# Mutating an antibody Fv against an ArdC-like protein

The target is the ArdC-like ssDNA-binding domain-containing protein from Aliarcobacter butzleri.

Target sequence: MANVVELYLEAVEETVKGISVKGVNKPINGESSREYKGLNSLILFNAIAQNKFDSNKFYSQASLNSEESAYEIKSGEKGIMLFSSKLVETGEVRTKKNSTETYRVQERKLSYYYVFNENQIQLRKGNVA

Starting Fv, numbered sequentially along the heavy (H:) and light (L:) chains: VH: EVQLQQSGPELVKPGASVKVSCKASGYTFTNGILYWVKQNHGESLEWIAYIYTEDDEVFYNQKFQGKATVTLDKSSSTAFMHLNSLTSEDSAVYYCARFYRGRAFWGQGTLVTVSA VL: QAVVTQESALTTSPGETVTLTCRSSTGAETPEHRFNWVQEKPDHLFSGLIGVRGKRAPGVPARFSGSLTGDKAVLTITGAQTEDEAIYFCALKSGGNRVFGGGTKLTVL

The predicted pose of the binder on its target:
Amino acid sequence: MANVVELYLEAVEETVKGISVKGVNKPINGESSREYKGLNSLILFNAIAQNKFDSNKFYSQASLNSEESAYEIKSGEKGIMLFSSKLVETGEVRTKKNSTETYRVQERKLSYYYVFNENQIQLRKGNVA
Amino acid sequence: EVQLQQSGPELVKPGASVKVSCKASGYTFTNGILYWVKQNHGESLEWIAYIYTEDDEVFYNQKFQGKATVTLDKSSSTAFMHLNSLTSEDSAVYYCARFYRGRAFWGQGTLVTVSA
Amino acid sequence: QAVVTQESALTTSPGETVTLTCRSSTGAETPEHRFNWVQEKPDHLFSGLIGVRGKRAPGVPARFSGSLTGDKAVLTITGAQTEDEAIYFCALKSGGNRVFGGGTKLTVL
């Protein structure tokens, strides 16, 4: 069973194989309007080119599955895997060099999640009356 | 039973920082949306931020970008809100709230007082 | 920026029907502009009443109902009870943003 590191390395390999992203607007999170960075931006540029999406807006699976979402994923649509790297506290506390000041130890944790292009979603039935 | 237990009241000086915690119990923490809300003196409410706890992406009210930082510790089912560079305008009661399956569950609130 | 306006206070009696209103300065509702309602009881006890999808939250009494017309949301309490004395906040959800009204203090005498 593939772990997140293996999935991440596979995504890097697919990205370096290259698909042209010329003339494509930078991918953004449709909810926040923030640009994706690093590998995730490249993954989404490739996804736009490969699927011929006409939108640069992407929405996370978590947001689309939320009861507050006006949108749902169209039947049969496939999510695009993205990666998150976050500093998390380990629980260990250490003392700074040449100081009595302490700090909490952190380590980097890699995870993945799915996003969908605006072209892959539609309004939910039974919206507010 | 769903519960959101917030950390106790804070009395701090202007310019300091505070970290408010919100410990969830009685449900799977990674399901749903968690909100942070400010209740001002005049009883008005402002949302600060929300997060889909599955993927950790935080969405901030533009007014609070740079002021508030929301983080999660999934292993302890706890959300945190860090407020920096406090002024008297930040004195308020701060709530965490969860929306899941049509219900909103609110924490008991955390009073933050910024006093010169 | 949107401004959400509510009555500051209303008084009713047990058994009466009361309506609370909520208006947005930005006008007509779209699928991405939704109102919802939250109740605050004494000692900062907040409960969701009507969600952004217009449905009563589970456990909310049937006497509470919401309706929407253009830039206006209406919360109706049919047969108000003394325990309904509370502050009622309306909120507008627009995309990933939310704006609260000033709240309506309902007194039940």

All structures and binding outcomes here come from computed models of the complex, not from measurements.

## 1. L:E29I

L:E29, in CDR-L1, only grazes target V128. With isoleucine in its place, the variant comes out behind the starting Fv in the prediction, so the start remains the working design. The variant cannot be placed reliably on the target, which leaves the loss unexplained.

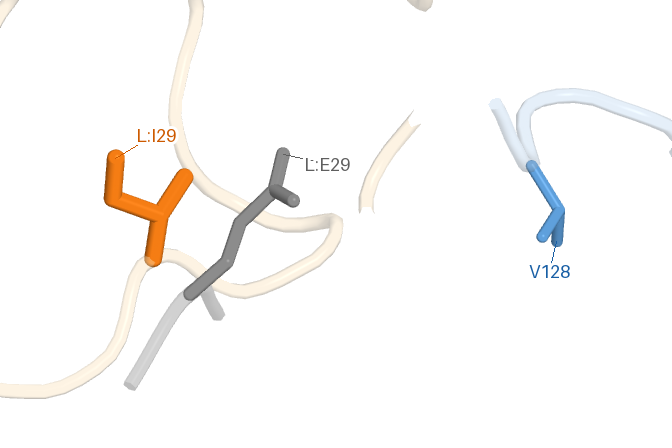
L:E29I beside target V128, with the old side chain in gray, the new one in orange and the target in blue. Here and below, any dashes link polar atoms that lie close in one sampled model; some don't hold up in repeat predictions, and the text doesn't count them.

## 2. H:D55N/L:E32R/L:R34T

H:D55 in CDR-H2 hydrogen-bonds to target S60. In CDR-L1, L:E32 rests against target Y71 and hydrogen-bonds to it, while L:R34 lies against target N127 and V128. The variant is predicted to bind better and becomes the working design.

H:N55 lightly contacts target S60, A62 and Y113, L:R32 stays against Y71, and L:T34 has no lasting partner. Hydrogen bonds form from H:Y52 to target S63 and from H:E57 to S60, and H:Y35 settles against target E68. Some contacts go, including a salt bridge from framework H:K19 to target E89. A better-seated CDR-H2 may outweigh those losses, but no single mutation can take the credit.

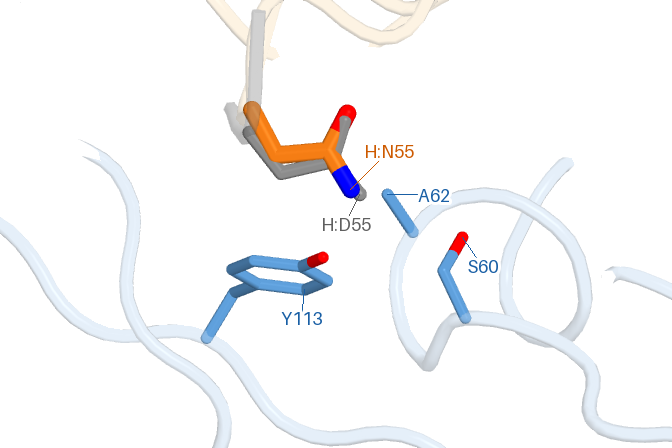
H:D55N with target S60, A62 and Y113.

## 3. H:F59W

The ring of H:F59 in CDR-H2 lies against target loop residues E31 and S32. Tryptophan puts the variant far behind in the prediction and is not kept. No dependable pose emerges, though the larger indole may simply not fit where the phenyl ring does.

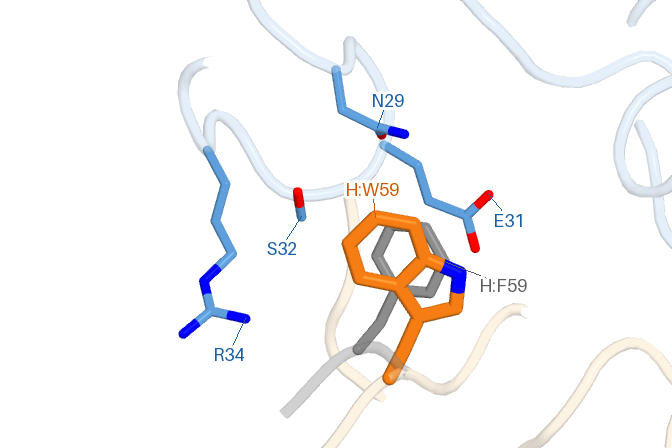
H:F59W with target N29, E31, S32 and R34.

## 4. H:Y35W/L:P31H

H:Y35 in CDR-H1 sits against target E68 and hydrogen-bonds to it, and L:P31 in CDR-L1 leans on target L123. Predicted binding is worse, and both mutations are dropped.

H:W35 only brushes target E68, L:H31 finds no stable contact, and L:R32 no longer rests on target Y71. The L:K93 salt bridge moves from target E68 to E31, while L:R98 pairs with E68. Losing the tyrosine hydroxyl or the proline's nonpolar contact could each account for the result.

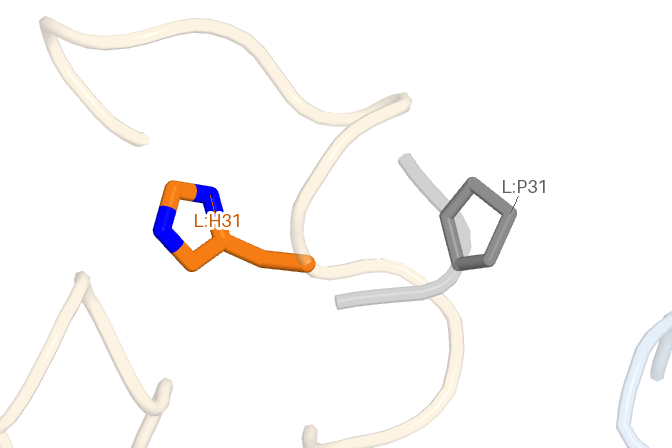
L:P31H, with the old binder laid onto the new pose and no target residue near enough to draw.

## 5. H:F59Y/L:G54R/L:G95Y

H:F59 covers target E31 and S32. L:G54 in CDR-L2 just reaches target A129, and L:G95 in CDR-L3 just reaches E31. This variant is predicted to bind worse, so the working design stands.

H:Y59 keeps the ring contacts and adds a hydrogen bond to target N29. L:Y95 meets target E31 and hydrogen-bonds to the target's own Y59, while L:R54 has no steady partner. Although new salt bridges appear elsewhere, H:E57 loses its bond to target N29, H:E54 its packing with A62, and H:Y35 its packing with E68. The added contacts seem to come at the expense of more useful ones.

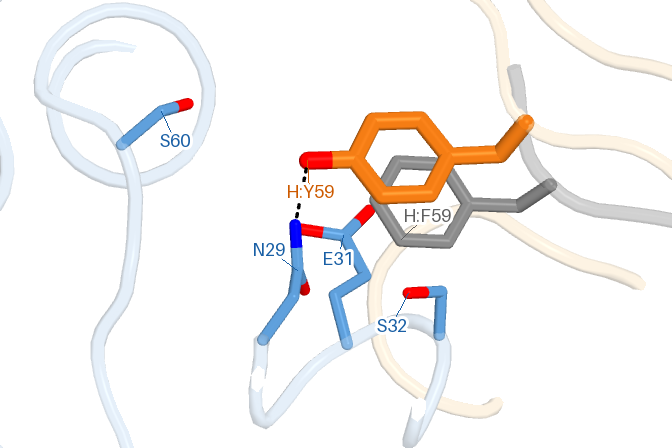
H:F59Y with target N29, E31, S32 and S60.

## 6. H:I33R/H:F59K/L:G54Y

H:I33 in CDR-H1 touches target S66 and E68, H:F59 lies on E31 and S32, and L:G54 skims A129. The prediction places the variant far behind, and it is discarded.

There is no trustworthy pose to interpret. Positive charges near target glutamates look attractive, but the long arginine may crowd the interface, and lysine gives up a flat aromatic face.

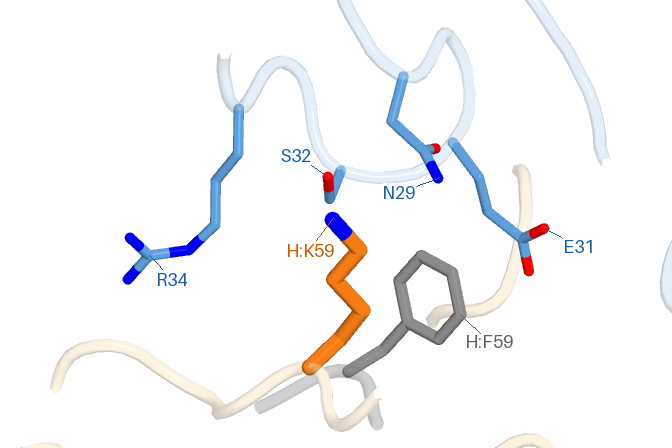
H:F59K with target N29, E31, S32 and R34, the variant laid onto the earlier design's pose.

## 7. H:Y50F/H:R101Y

H:Y50 in CDR-H2 hydrogen-bonds to target E31, and H:R101 in CDR-H3 bonds through its backbone to target E67. The pair is predicted to bind far worse and is not carried forward.

The modelled placement is too uncertain to show contacts. Phenylalanine lacks the hydroxyl that bonds to target E31, and losing arginine removes a positive charge beside an acidic loop, so either mutation could be responsible.

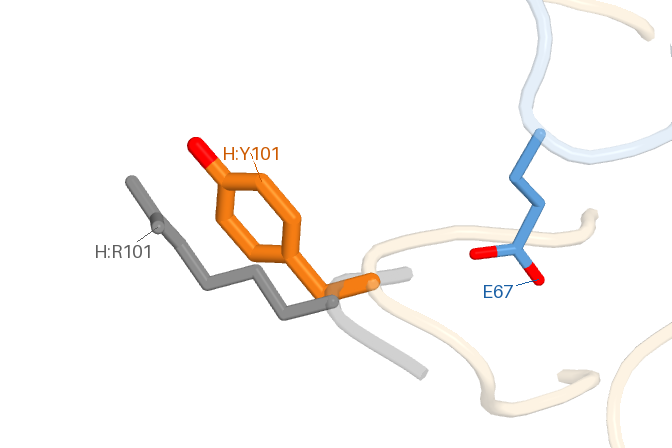
H:R101Y with target E67.

## 8. H:Y52D/H:E54M/L:G54F

H:Y52 in CDR-H2 nestles against target E31 and the helical A62 and S63, hydrogen-bonding to E31 and S63. H:E54 also touches A62, and L:G54 has only a glancing contact with target A129. The variant falls far behind in the prediction and is set aside.

No reliable pose is found. H:Y52D is a plausible cause, since it trades a well-connected ring for a negative charge beside target E31, but its effect is not isolated.

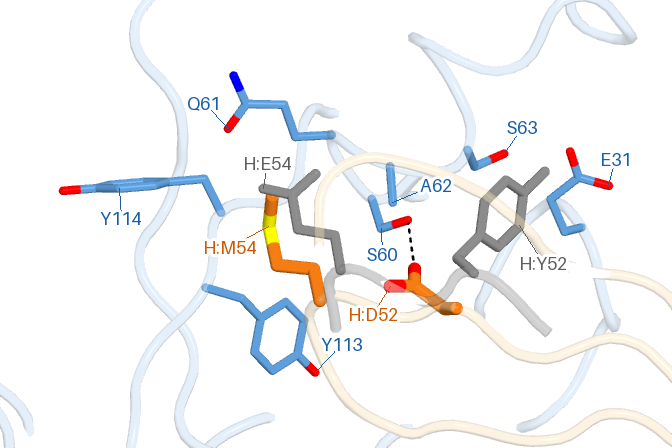
H:Y52D/H:E54M with nearby target residues, including E31, A62, S63 and Y113.

## 9. L:R53D/L:K93V

L:R53 in CDR-L2 sits close to the like-charged target R124. L:K93 in CDR-L3 lies along target E68 and forms a salt bridge with it. Modelled binding is far worse, leaving the working design unchanged.

The complex is too uncertain to read. Aspartate might relieve repulsion from target R124, but any such benefit may be swamped by removing the lysine from E68.

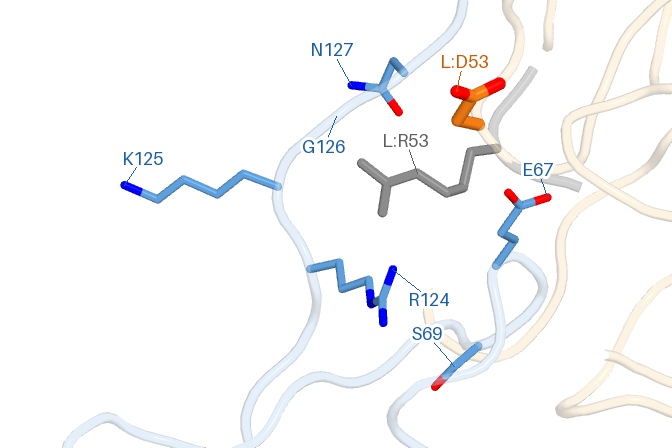
L:R53D laid onto the earlier design's pose, with target E67, S69 and R124 through N127.

## 10. L:R98Y

L:R98 in CDR-L3 makes only faint contact with target E31 and E68. The tyrosine variant is predicted to bind worse and is dropped.

L:Y98 holds no persistent contact, although L:K93 gains a salt bridge to target E31. A positive charge near the two glutamates probably helps even without close packing.

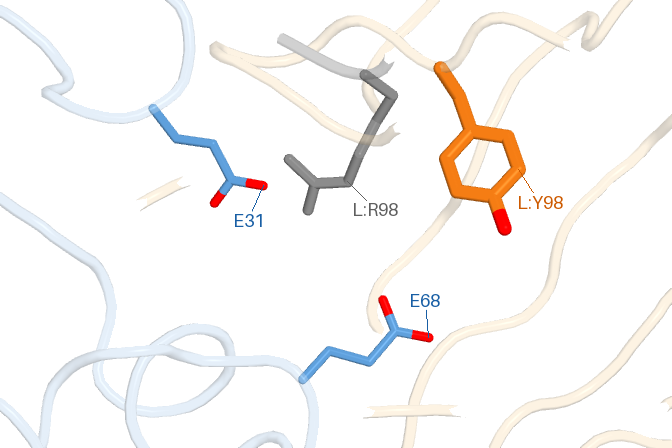
L:R98Y with target E31 and E68.

## 11. H:D56E/H:G102N

H:D56 in CDR-H2 forms a salt bridge with target K86, on a strand, and the backbone of H:G102 in CDR-H3 hydrogen-bonds to target E67. The variant comes out ahead in the prediction, and both mutations join the working design.

H:E56 keeps the salt bridge and H:N102 keeps the backbone bond. The longer glutamate may reach the lysine more comfortably, but the contacts neither explain the gain nor show which mutation supplies it.

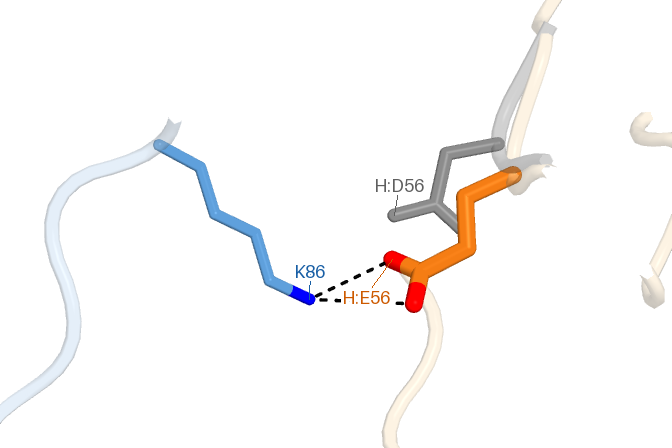
H:D56E with target K86.

## 12. H:I33A

H:I33 rests against target loop residues S66 and E68. With alanine there, the Fv is predicted to bind better, and this becomes the working design.

H:A33 makes no steady contact of its own, while H:E56 now lies against target K86. Trimming the branched side chain may give the target loop room and let neighbouring contacts settle, which would also fit the poor prediction for the variant containing H:I33R.

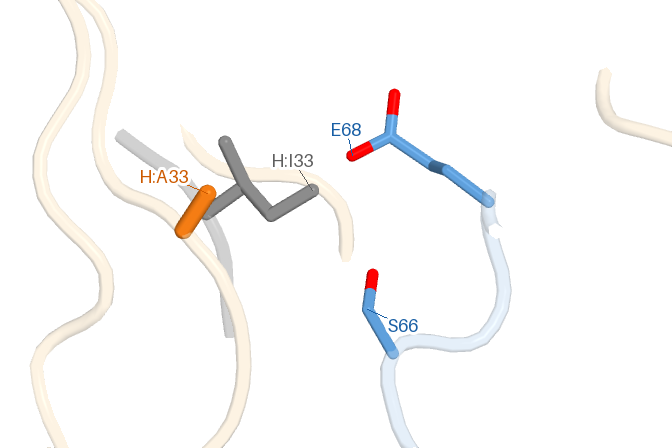
H:I33A with target S66 and E68.

## 13. L:R98K

In the working design, L:R98 only brushes target E31. Lysine leaves predicted binding about level, so arginine stays.

L:K98 forms a salt bridge with target E68, and L:T34 bonds to that residue's backbone, but packing is lost between H:N55 and target A62 and between H:E56 and K86. These changes appear to cancel. Together with L:R98Y, this suggests that positive charge matters more here than which side chain carries it.

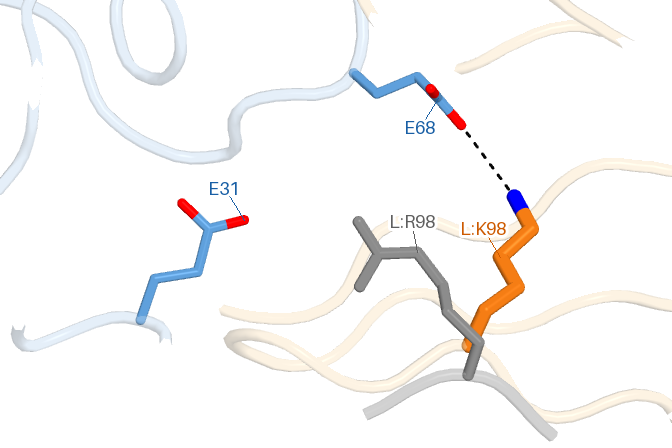
L:R98K with target E31 and E68.

## 14. L:K93N

L:K93 at this stage touches target E68 and S69 only lightly. Asparagine comes out far behind in the prediction and is not adopted.

L:N93 sits against target E68 and hydrogen-bonds to it, but H:Y35 loses both its bond and its packing there, and H:F99 loses its packing too. The new bond apparently draws the glutamate away from more valuable heavy-chain partners.

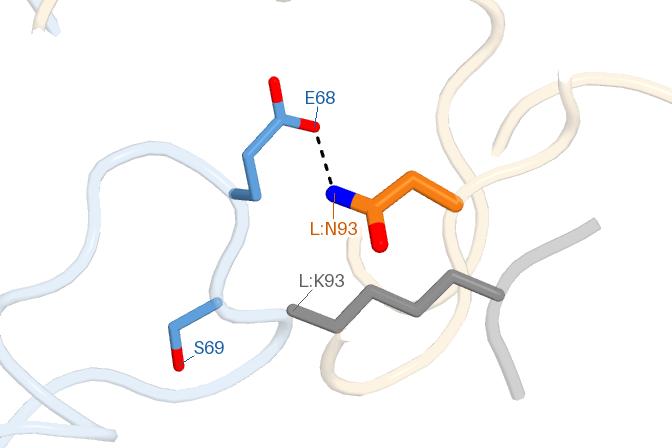
L:K93N with target E68 and S69.

## What the predictions favor

The best design overall is variant 12, which carries H:I33A/H:D55N/H:D56E/H:G102N/L:E32R/L:R34T. It is predicted to bind far better than the start, with moderate confidence in the modelled interface.

Final sequence: VH: EVQLQQSGPELVKPGASVKVSCKASGYTFTNGALYWVKQNHGESLEWIAYIYTENEEVFYNQKFQGKATVTLDKSSSTAFMHLNSLTSEDSAVYYCARFYRNRAFWGQGTLVTVSA VL: QAVVTQESALTTSPGETVTLTCRSSTGAETPRHTFNWVQEKPDHLFSGLIGVRGKRAPGVPARFSGSLTGDKAVLTITGAQTEDEAIYFCALKSGGNRVFGGGTKLTVL

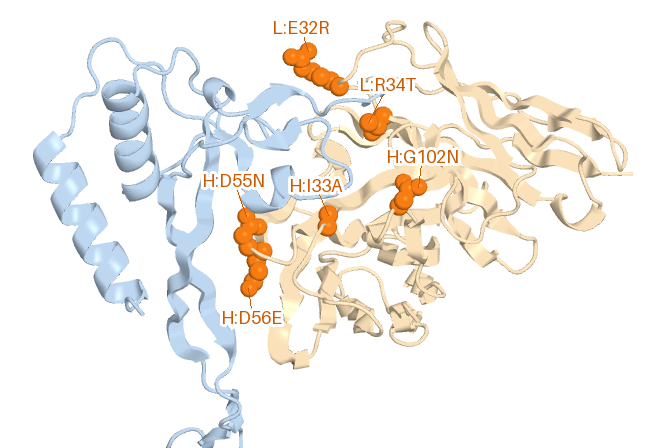
The whole final complex, with the target in pale blue, the binder in pale orange and side chains that differ from the start as orange spheres.

The modelled interface centres on two target loop glutamates. Target E31 takes hydrogen bonds from H:Y50 and H:Y52, with H:F59 alongside, while target E68 is held by H:Y35, H:F99 and L:V52. The predictions favor keeping those tyrosines, though each is changed only alongside other mutations. They also favor phenylalanine at H:59, lysine at L:93 and either arginine or lysine at L:98.

Around this core, the preferred design has a small residue at H:33, an acid at H:56 facing target K86, and H:E57 bonding to target N29 and S60. The CDR-H3 backbone holds target E67, and L:P31 and L:R32 cover target L123 and Y71.

The predictions argue against tryptophan at H:59, neutral replacements at L:93 or L:98, and, less directly, an acid beside target E31. New contacts are not expected to help when they cost the aromatic packing around target E68.